# Minibinder variants against an alphaproteobacterial Gp37Gp68 family protein

The target was a Gp37Gp68 family protein from Alphaproteobacteria.

Target sequence: MAENSKIEWTTHTFNPWIGCTKVSPACDGCYAENLMANRYQRVQWGAGEDRQRTGAANWRKPIAWDKEAKASGTRPYVFCASLADVFDNEVDDRWRNDLIDLIDATPNLVWLLLTKRIGNVMKMTDPARGHRMLPRNAAIGATIANQDEYDRDRLKLWEVKQGLDPLFTFGSFEPLLSRVALDSFAPDWIITGGETDQGSHKARFTDPQWFRHLRDQSAKLNRAFFMKQMPRKQEIPADLLVRQWPIARAAA

Starting binder sequence: MILLLLMNFLLRLGPRFGNLAFRFYKAFLRFRYGRDYVRKYAKKMFKRVVRRRGFRYSDDEYRRLR

Structure prediction before any mutation:
Amino acid sequence: MAENSKIEWTTHTFNPWIGCTKVSPACDGCYAENLMANRYQRVQWGAGEDRQRTGAANWRKPIAWDKEAKASGTRPYVFCASLADVFDNEVDDRWRNDLIDLIDATPNLVWLLLTKRIGNVMKMTDPARGHRMLPRNAAIGATIANQDEYDRDRLKLWEVKQGLDPLFTFGSFEPLLSRVALDSFAPDWIITGGETDQGSHKARFTDPQWFRHLRDQSAKLNRAFFMKQMPRKQEIPADLLVRQWPIARAAA
Amino acid sequence: MILLLLMNFLLRLGPRFGNLAFRFYKAFLRFRYGRDYVRKYAKKMFKRVVRRRGFRYSDDEYRRLR
């Protein structure tokens, strides 16, 4: 059961700060809120609540990861972020600028910048507004739990890809809460998974055929597909155990 | 969306349509960012877009972008 989920989609996770606002049904069972707000009581979650920047020791870790990657000839993936949203409009702009500077300083890392706020990406990469330009080694991804979120965000994500030249784009279809029909605007990498129980929140239903539908559409569109986990981490059926990355993690 | 689609179409026709593709790209950037961004960054960013997509422009073709 759990061994099918041991292949991690990323090598590292980096949280530049902690806290965000719920903006989608995907947030109802949010691991980050359950961990940091409910279990550890470190931050309040939501609009207008303070975000907490992580410490200097944490911010030094990617430098070490980059040195290791250079020495080993690898390009590890760094998930940014599991406990925050990089394009959160309630975060001090200087913190995001520091993050972008860190990404620029670590060229051997593939930075996966996941956001529930894809509409903020263009304006938060505008130097005239005091922001940094998007780094060449950053990938931009949107959380997409259902068809409505895909319909809302597909063109925004596509515009980012076409106009800002990220390393690639991705969609995190996790938790997958409906069947989602893709089109030619689909991101380069389709990552999907089911929900797990979080505190008092029970995992919502995902029909396994919805995963198969994403897999088949990804293949037809020539997108990379990554089956992350079944609902409640049940065993992944053999036909769904397809795990691809858009860029090799080892040196080419 | 429409500006980037026009840019993409023109890029696929080859370098002789590079200036026209660049004009649509600049129009997109002007809409999203403004005149100062276009003046300072548009050509640099367009070169990145062209290279990432595997199109090969000569140095002269890049220099002629307006």
């Amino acid at each position: 059961m759990a061994e099918n989920s041991k292949i991690e989609w990323t090598t590292h996770t980096f949280n530049p700060w902690i806290g965000c606002t719920k903006v989608s049904p995907a947030c109802d069972g949010c691991y980050a809120e359950n961990l940091m707000a409910n279990r550890y009581q470190r931050v309040q979650w939501g609009a207008g609540e303070d975000r907490q920047r992580t410490g200097a020791a944490n911010w030094r870790k990617p430098i070490a990861w980059d040195k290791e990657a250079k020495a080993s000839g690898t390009r590890p993936y760094v998930f940014c972020a599991s406990l925050a949203d990089v394009f959160d409009n309630e975060v001090d702009d200087r913190w995001r600028n520091d993050l972008i500077d860190l990404i620029d300083a670590t060229p051997n890392l593939v930075w996966l910048l996941l956001t529930k706020r894809i509409g903020n990406v263009m304006k938060m990469t505008d130097p005239a507004r005091g922001h940094r330009m998007l780094p060449r080694n950053a990938a931009i991804g949107a959380t997409i739990a259902n068809q409505d979120e895909y319909d809302r965000d597909r063109l925004k994500l596509w515009e980012v890809k076409q106009g800002l030249d990220p390393l690639f784009t991705f969609g995190s279809f996790e938790p997958l809460l409906s069947r989602v029909a893709l089109d030619s605007f689909a991101p380069d990498w389709i990552i999907t998974g089911g929900e797990t129980d979080q505190g008092s929140h029970k995992a919502r239903f995902t029909d396994p055929q919805w995963f198969r539908h994403l897999r088949d559409q990804s293949a037809k569109l020539n997108r990379a597909f990554f089956m992350k986990q079944m609902p409640r981490k049940q065993e992944i059926p053999a036909d769904l155990l397809v795990r691809q990355w858009p860029i090799a993690r080892a040196a080419a | 969306m429409i500006l980037l689609l026009l840019m993409n179409f023109l890029l696929r026709l080859g370098p002789r349509f590079g200036n026209l593709a660049f004009r649509f790209y600049k129009a997109f950037l002007r809409f999203r960012y403004g005149r100062d961004y276009v003046r300072k960054y548009a050509k640099k960013m367009f070169k990145r877009v062209v290279r990432r997509r595997g199109f090969r422009y000569s140095d002269d073709e890049y220099r002629r972008l307006r």

All structures and binding outcomes described here were computed, with no affinity measurements behind them.

## Tyr25Arg/Tyr37Met

With Tyr25Arg/Tyr37Met, predicted affinity fell sharply from that of the starting binder, which remained the parent sequence. Tyr25, in binder helix 2, had rested against target Gly163 and hydrogen-bonded to its backbone, while Tyr37, in helix 3, had leaned on target Pro127. The variant could not be placed reliably on the target. Losing either ring may have been responsible.

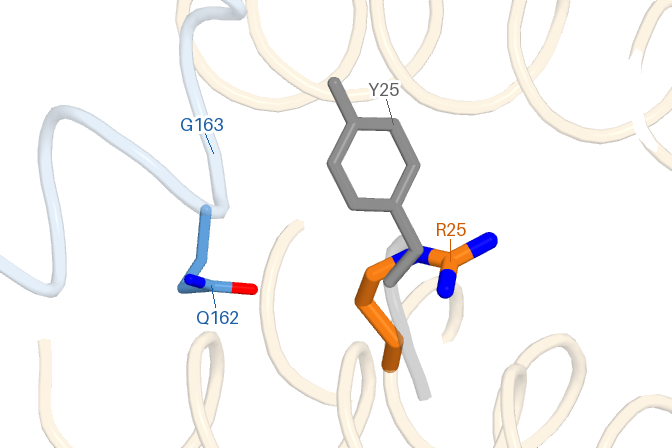
Tyr25Arg overlaid on the earlier pose near target Gln162 and Gly163, with the old side chain in gray, the new one in orange and target residues in blue. Only one of the repeated predictions is pictured each time, with dashes for its possible hydrogen bonds; the discussion ignores those that don't recur across predictions.

## Arg52Val

The replacement Arg52Val, in binder helix 3, greatly reduced predicted binding and was dropped. The arginine had formed a salt bridge with target Asp165, hydrogen-bonded to the backbones of Arg136 and Asp165, and lain against Leu167. No dependable complex emerged for the variant. Valine is short and has no charge or side-chain hydrogen-bond donor, so it probably could not hold these target loops.

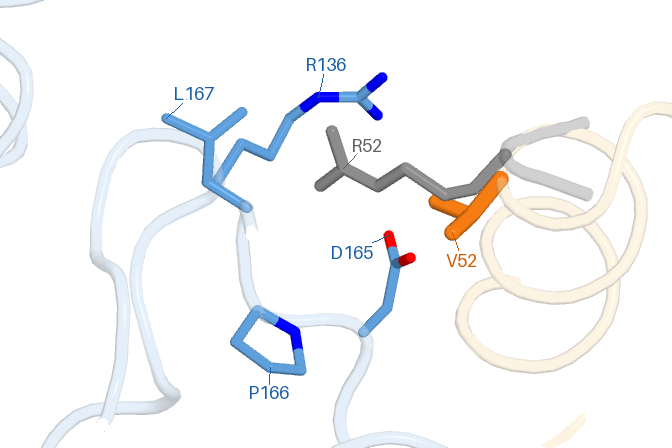
Arg52Val superimposed on the earlier pose, with target Arg136, Asp165, Pro166 and Leu167.

## Leu3Phe

Leu3Phe raised predicted affinity and became part of the parent sequence. Neither leucine nor phenylalanine at this position in binder helix 1 made a persistent contact with the target, so the contacts did not explain the gain.

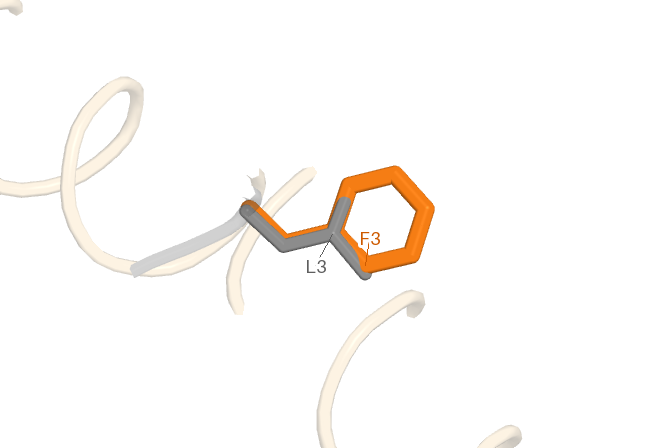
Leu3Phe, with no target residue near enough to be drawn.

## Tyr25Asn

The Tyr25Asn variant was far inferior by the score, and the binder kept its tyrosine. Without the ring lying over target Gly163, the binding arrangement became uncertain. Asparagine can form hydrogen bonds, but it may have been too short to reach the glycine backbone. Together with the earlier arginine variant, this suggested a need for a flat ring with a polar tip, which suits the main chain that a glycine leaves exposed.

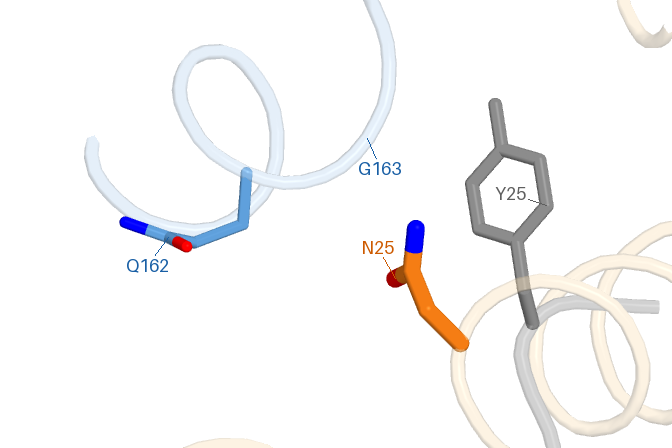
Tyr25Asn laid onto the earlier pose beside target Gln162 and Gly163.

## Gly18Leu

Predicted binding was essentially unchanged by Gly18Leu, which was not carried forward. Position 18, in binder helix 2, had no consistent target contact with either residue. Elsewhere, binder Arg52 lost its hydrogen bond to the backbone of target Asp165, apparently at little cost.

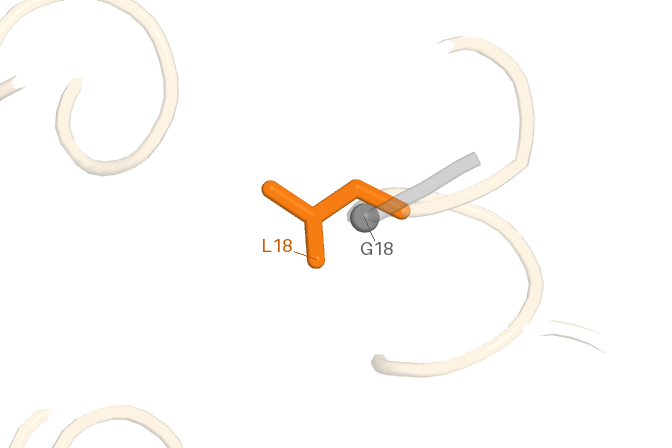
Gly18Leu, with no target residue within drawing range.

## Arg32Tyr/Arg48Asp

Combining Arg32Tyr and Arg48Asp made predicted affinity fall steeply, and neither was kept. At binder position 32, tyrosine still touched target Met122 and added a backbone hydrogen bond to Arg129, but the salt bridge with Glu159 gave way to a hydrogen bond. Binder Arg48 had paired with target Asp165 while lying against the like-charged Arg136, whereas Asp48 paired with Arg136 instead.

Binder Tyr37 gained contact with target Asp126, but binder Tyr33 and Met45 both came away from target Leu164, and binder Arg52 from target Leu167. The new charge pair may not have made up for the lost packing and acid-binding arginines, although the cost could not be assigned to either replacement alone.

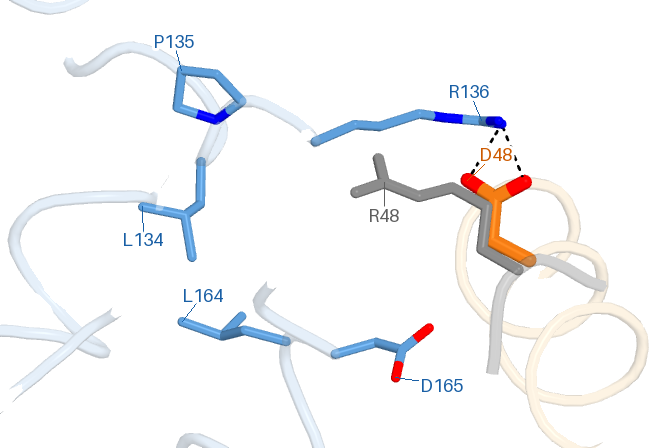
Arg48Asp among target Leu134, Pro135, Arg136, Leu164 and Asp165.

## Leu4Tyr

Leu4Tyr left predicted binding much reduced, so the parent sequence stood. The leucine, in binder helix 1, had nestled against Trp158, Glu159 and Gln162 on a target helix. The tyrosine variant gave no trustworthy pose from which to read new contacts. One possibility is that its hydroxyl found neither room nor a hydrogen-bond partner there.

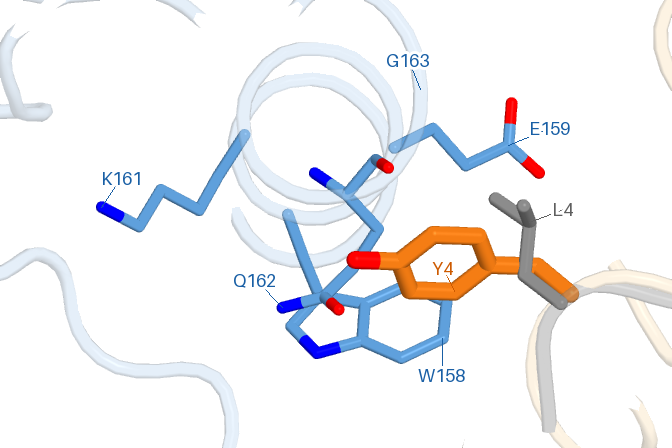
Leu4Tyr overlaid on the earlier pose, with target Trp158, Glu159, Lys161, Gln162 and Gly163.

## Phe55Leu/Tyr62Phe

The double replacement Phe55Leu/Tyr62Phe was superior by the score, and both changes entered the parent sequence. Neither position 55, in a binder loop, nor position 62, in helix 4, engaged the target steadily before or after. Elsewhere, binder Arg48 gained a hydrogen bond to the backbone of target Leu134, and binder Arg32 lost contact with target Met122. The benefit may have come indirectly from a small adjustment of the binder's fold, with the share of each replacement unknown.

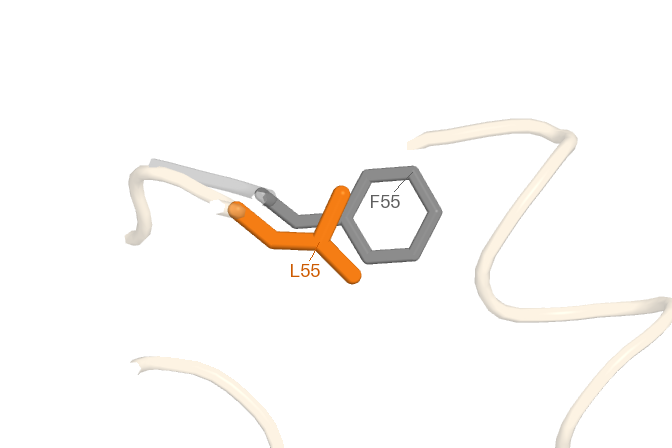
Phe55Leu, with no target residue close enough to appear.

## Phe31Arg

Predicted affinity rose with Phe31Arg, and this variant became the parent sequence. Neither side chain at this site in binder helix 2 had a lasting target contact, leaving the gain unexplained at the interface. If the position faces solvent, a charged residue might suit it better than a hydrophobic ring.

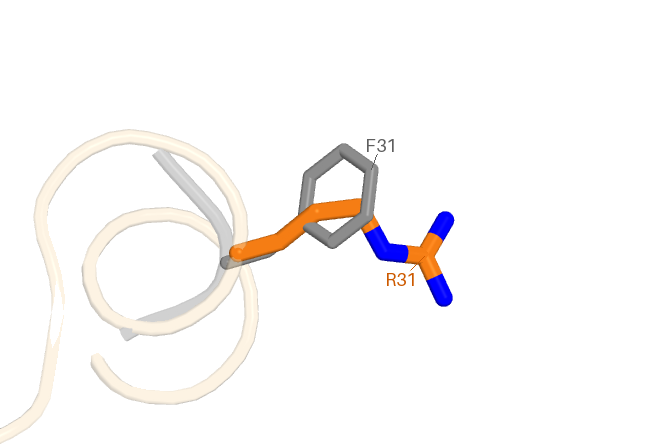
Phe31Arg, shown without target residues because none lay close enough.

## Phe28Tyr

Phe28Tyr caused a large fall in predicted affinity and was discarded. In the parent sequence, this ring on binder helix 2 had fitted against target Met122, Glu159 and Gly163. The variant had no reliable placement. Since tyrosine differs only by a hydroxyl, the likely difficulty was crowding or the burial of a polar group in a close-fitting site.

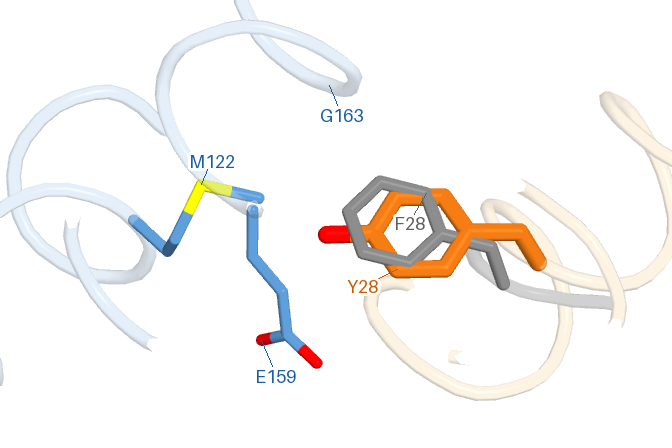
Phe28Tyr next to target Met122, Glu159 and Gly163.

## Tyr33Leu

Predicted binding was improved by Tyr33Leu, which was carried forward. The tyrosine, in binder helix 2, had contacted target Met122, Asp126 and Leu164, with hydrogen bonds to Thr125 and the Met122 backbone. Leucine instead sat against target Met122 and Lys123, and its own backbone hydrogen-bonded to target Arg129.

Nearby, binder Tyr37 reached target Asp126 and binder Tyr41 reached target Ala128, while binder Phe28 lost touch with target Gly163. The smaller side chain may have let helix 3 settle more closely on the target loop from Asp126 to Arg129, outweighing the loss of the tyrosine's hydrogen bonds.

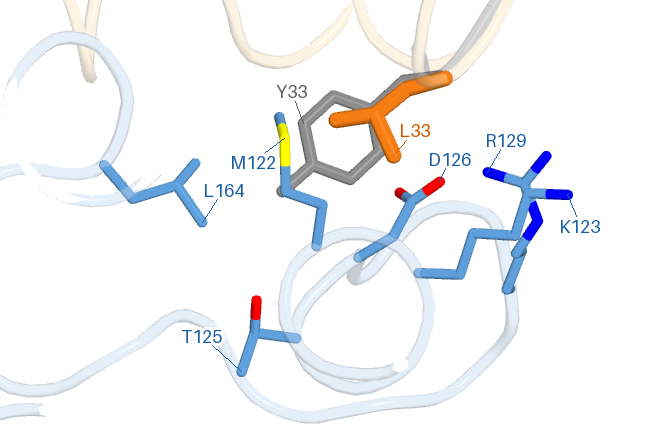
Tyr33Leu with target Met122, Lys123, Thr125, Asp126, Arg129 and Leu164.

## Leu4Phe/Arg32Lys

With Leu4Phe/Arg32Lys, predicted affinity rose, and the pair joined the parent sequence. Binder Phe4 retained the leucine's contacts with target Trp158, Glu159 and Gln162 and extended to Gly163. Binder Lys32 lay against target Met122, as the arginine had in the parent sequence, but lacked its salt bridge with Glu159. Binder Leu33 also picked up target Asp126.

Broader coverage by the ring could have helped, although neither replacement was tested alone. The salt bridge was evidently dispensable in this setting. The acceptance of phenylalanine also suggested that the earlier trouble with Leu4Tyr came more from the hydroxyl than from the ring.

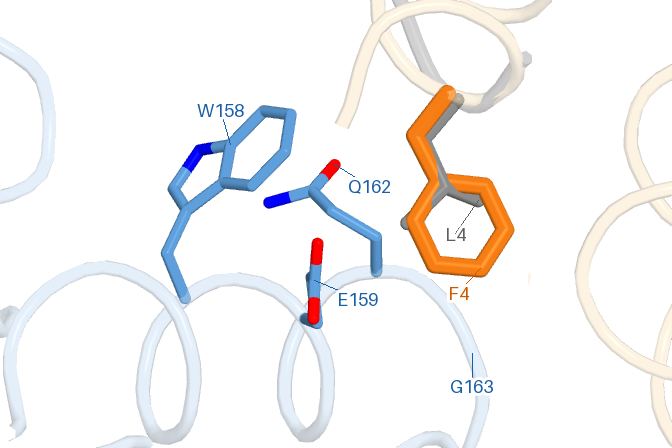
Leu4Phe beside target Trp158, Glu159, Gln162 and Gly163.

## Leu33Tyr

Restoring the original residue through Leu33Tyr gave a variant far inferior by the score, so leucine stayed. Tyrosine recovered its hydrogen bonds to target Thr125 and the Met122 backbone, along with its contact with Leu164, but gave up Lys123 and Arg129. Binder Tyr37, Tyr41 and Lys44 lost their contacts with target Asp126, Ala128 and Met133, respectively. This supported the inference that the seating of helix 3 mattered more than the local hydrogen bonds.

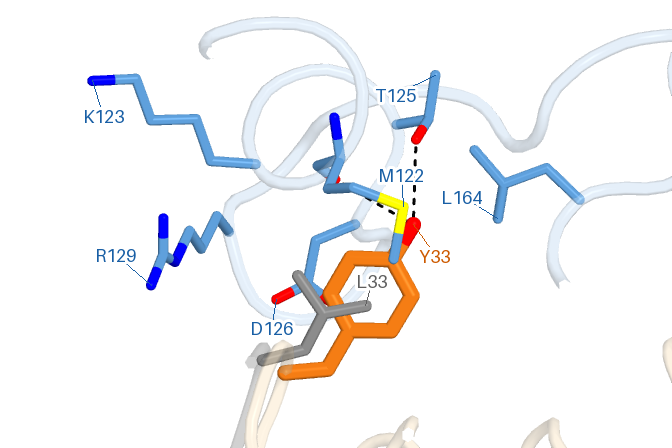
Leu33Tyr among target Met122, Lys123, Thr125, Asp126, Arg129 and Leu164.

## Asp36Ser

Asp36Ser strongly reduced predicted binding and was not retained. Both aspartate and serine at this position in binder helix 3 only grazed target Ala128, so the contacts offered no explanation for so large a loss. A role for the aspartate's charge within the binder was possible but unproven.

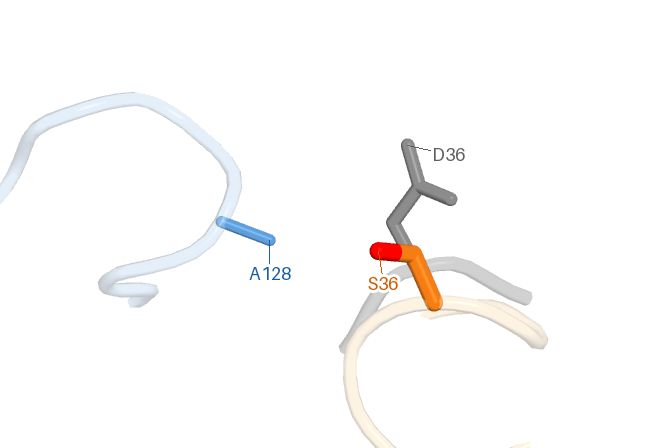
Asp36Ser near target Ala128.

## Met1Glu/Arg52Tyr

Predicted affinity fell far below that of the parent sequence with Met1Glu/Arg52Tyr, and the pair was dropped. Binder Met1 had occupied a hydrophobic patch formed by target Leu155, Trp158 and Phe185, with its backbone hydrogen-bonded to Glu159. Glutamate made no stable contact, as might be expected of an acid facing nonpolar residues and another acid.

The binder also adopted a different pose. Its Tyr52 lay against target Met133, Leu134 and Leu164 and hydrogen-bonded to the Leu134 backbone, in place of the arginine's network around Asp165. Either replacement could have driven the loss, though Arg52Val had already shown position 52 to be sensitive.

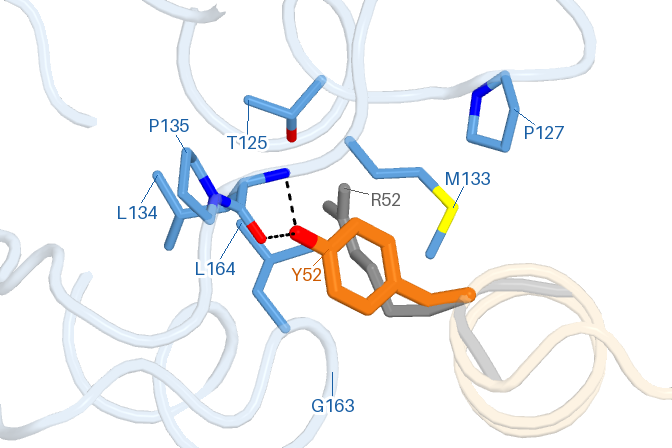
Arg52Tyr with the old binder laid onto the new pose, near target residues including Met133, Leu134, Pro135 and Leu164.

## Tyr37Arg/Arg53His

The Tyr37Arg/Arg53His variant was greatly inferior by the score and did not replace the parent sequence. In binder helix 3, Tyr37 had covered target Asp126 and Pro127, and Arg53 had hydrogen-bonded to target Gln162. The variant's placement was too uncertain to define new contacts. Aromatic rings pack well on proline, and both variants lacking Tyr37 fared poorly, but each carried another replacement that could have been responsible.

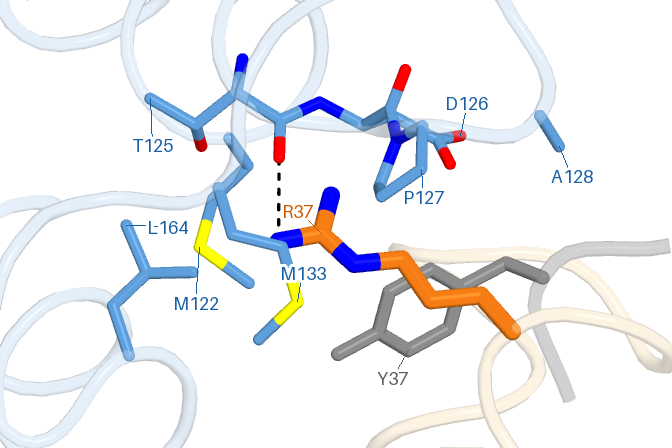
Tyr37Arg with nearby target residues including Asp126, Pro127, Ala128 and Met133.

## Lys32Arg/Leu33Tyr

Lys32Arg/Leu33Tyr sharply reduced predicted binding, and the parent sequence was kept. Binder Arg32 regained the salt bridge with target Glu159, and binder Tyr33 again hydrogen-bonded to target Thr125 and the Met122 backbone. As with Leu33Tyr alone, however, the bond to target Arg129 disappeared, and binder Tyr37, Tyr41 and Lys44 parted from target Asp126, Ala128 and Met133. Restoring the salt bridge thus did not rescue tyrosine at position 33.

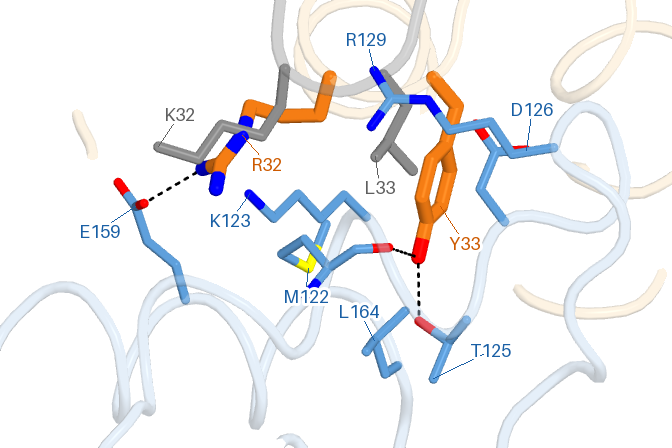
Lys32Arg/Leu33Tyr with target residues including Met122, Thr125, Asp126, Arg129 and Glu159.

## Leu3Phe/Leu4Phe/Phe31Arg/Arg32Lys/Tyr33Leu/Phe55Leu/Tyr62Phe

The best design overall carried these seven replacements. It was far superior to the starting binder by the score, and its interface was predicted with confidence.

Final binder sequence: MIFFLLMNFLLRLGPRFGNLAFRFYKAFLRRKLGRDYVRKYAKKMFKRVVRRRGLRYSDDEFRRLR

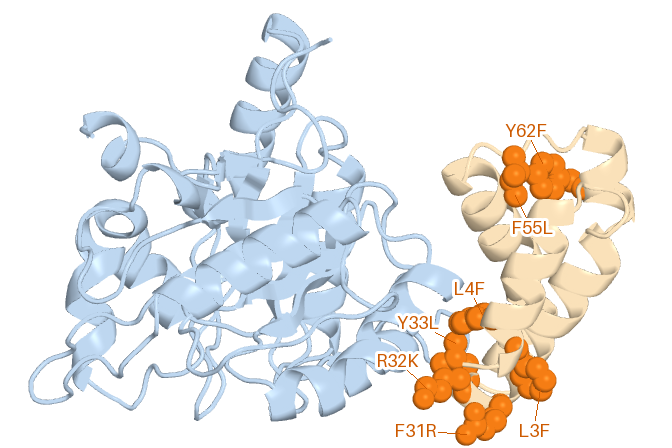
The whole final complex, with the target in pale blue, the binder in pale orange and side chains that differ from the start as orange spheres.

## What the predictions favored

Along the target helix bearing Trp158, Glu159 and Gly163, the predictions favored nonpolar binder side chains: methionine at position 1 and phenylalanine at 4 and 28. Tyrosine was strongly disfavored at 4 and 28, yet preferred at 25, where it could hydrogen-bond to the target backbone. Binder Leu5 and Asn8 also met this helix but were never varied.

Near target Met122 and the following loop, the clearest preference was for leucine over tyrosine at binder position 33, with lysine acceptable at 32. Binder Tyr37, Tyr41, Lys44 and Met45 covered the surface around target Pro127 and Met133, though none was tested in isolation. Around target Asp165, the favored design used long, positively charged side chains, binder Arg48 and Arg52, with the firmest evidence for Arg52. Binder Arg53 reached target Gln162.

The predictions argued against shortening binder Tyr25 or Arg52, adding hydroxyls to closely packed rings, and exchanging binder Asp36 for serine. Acids at binder positions 1 and 48 were also suspect, although they appeared only in double replacements. Overall, the predictions favored a close fit across the target's helices and loops over extra polar bonds gained at the expense of that fit.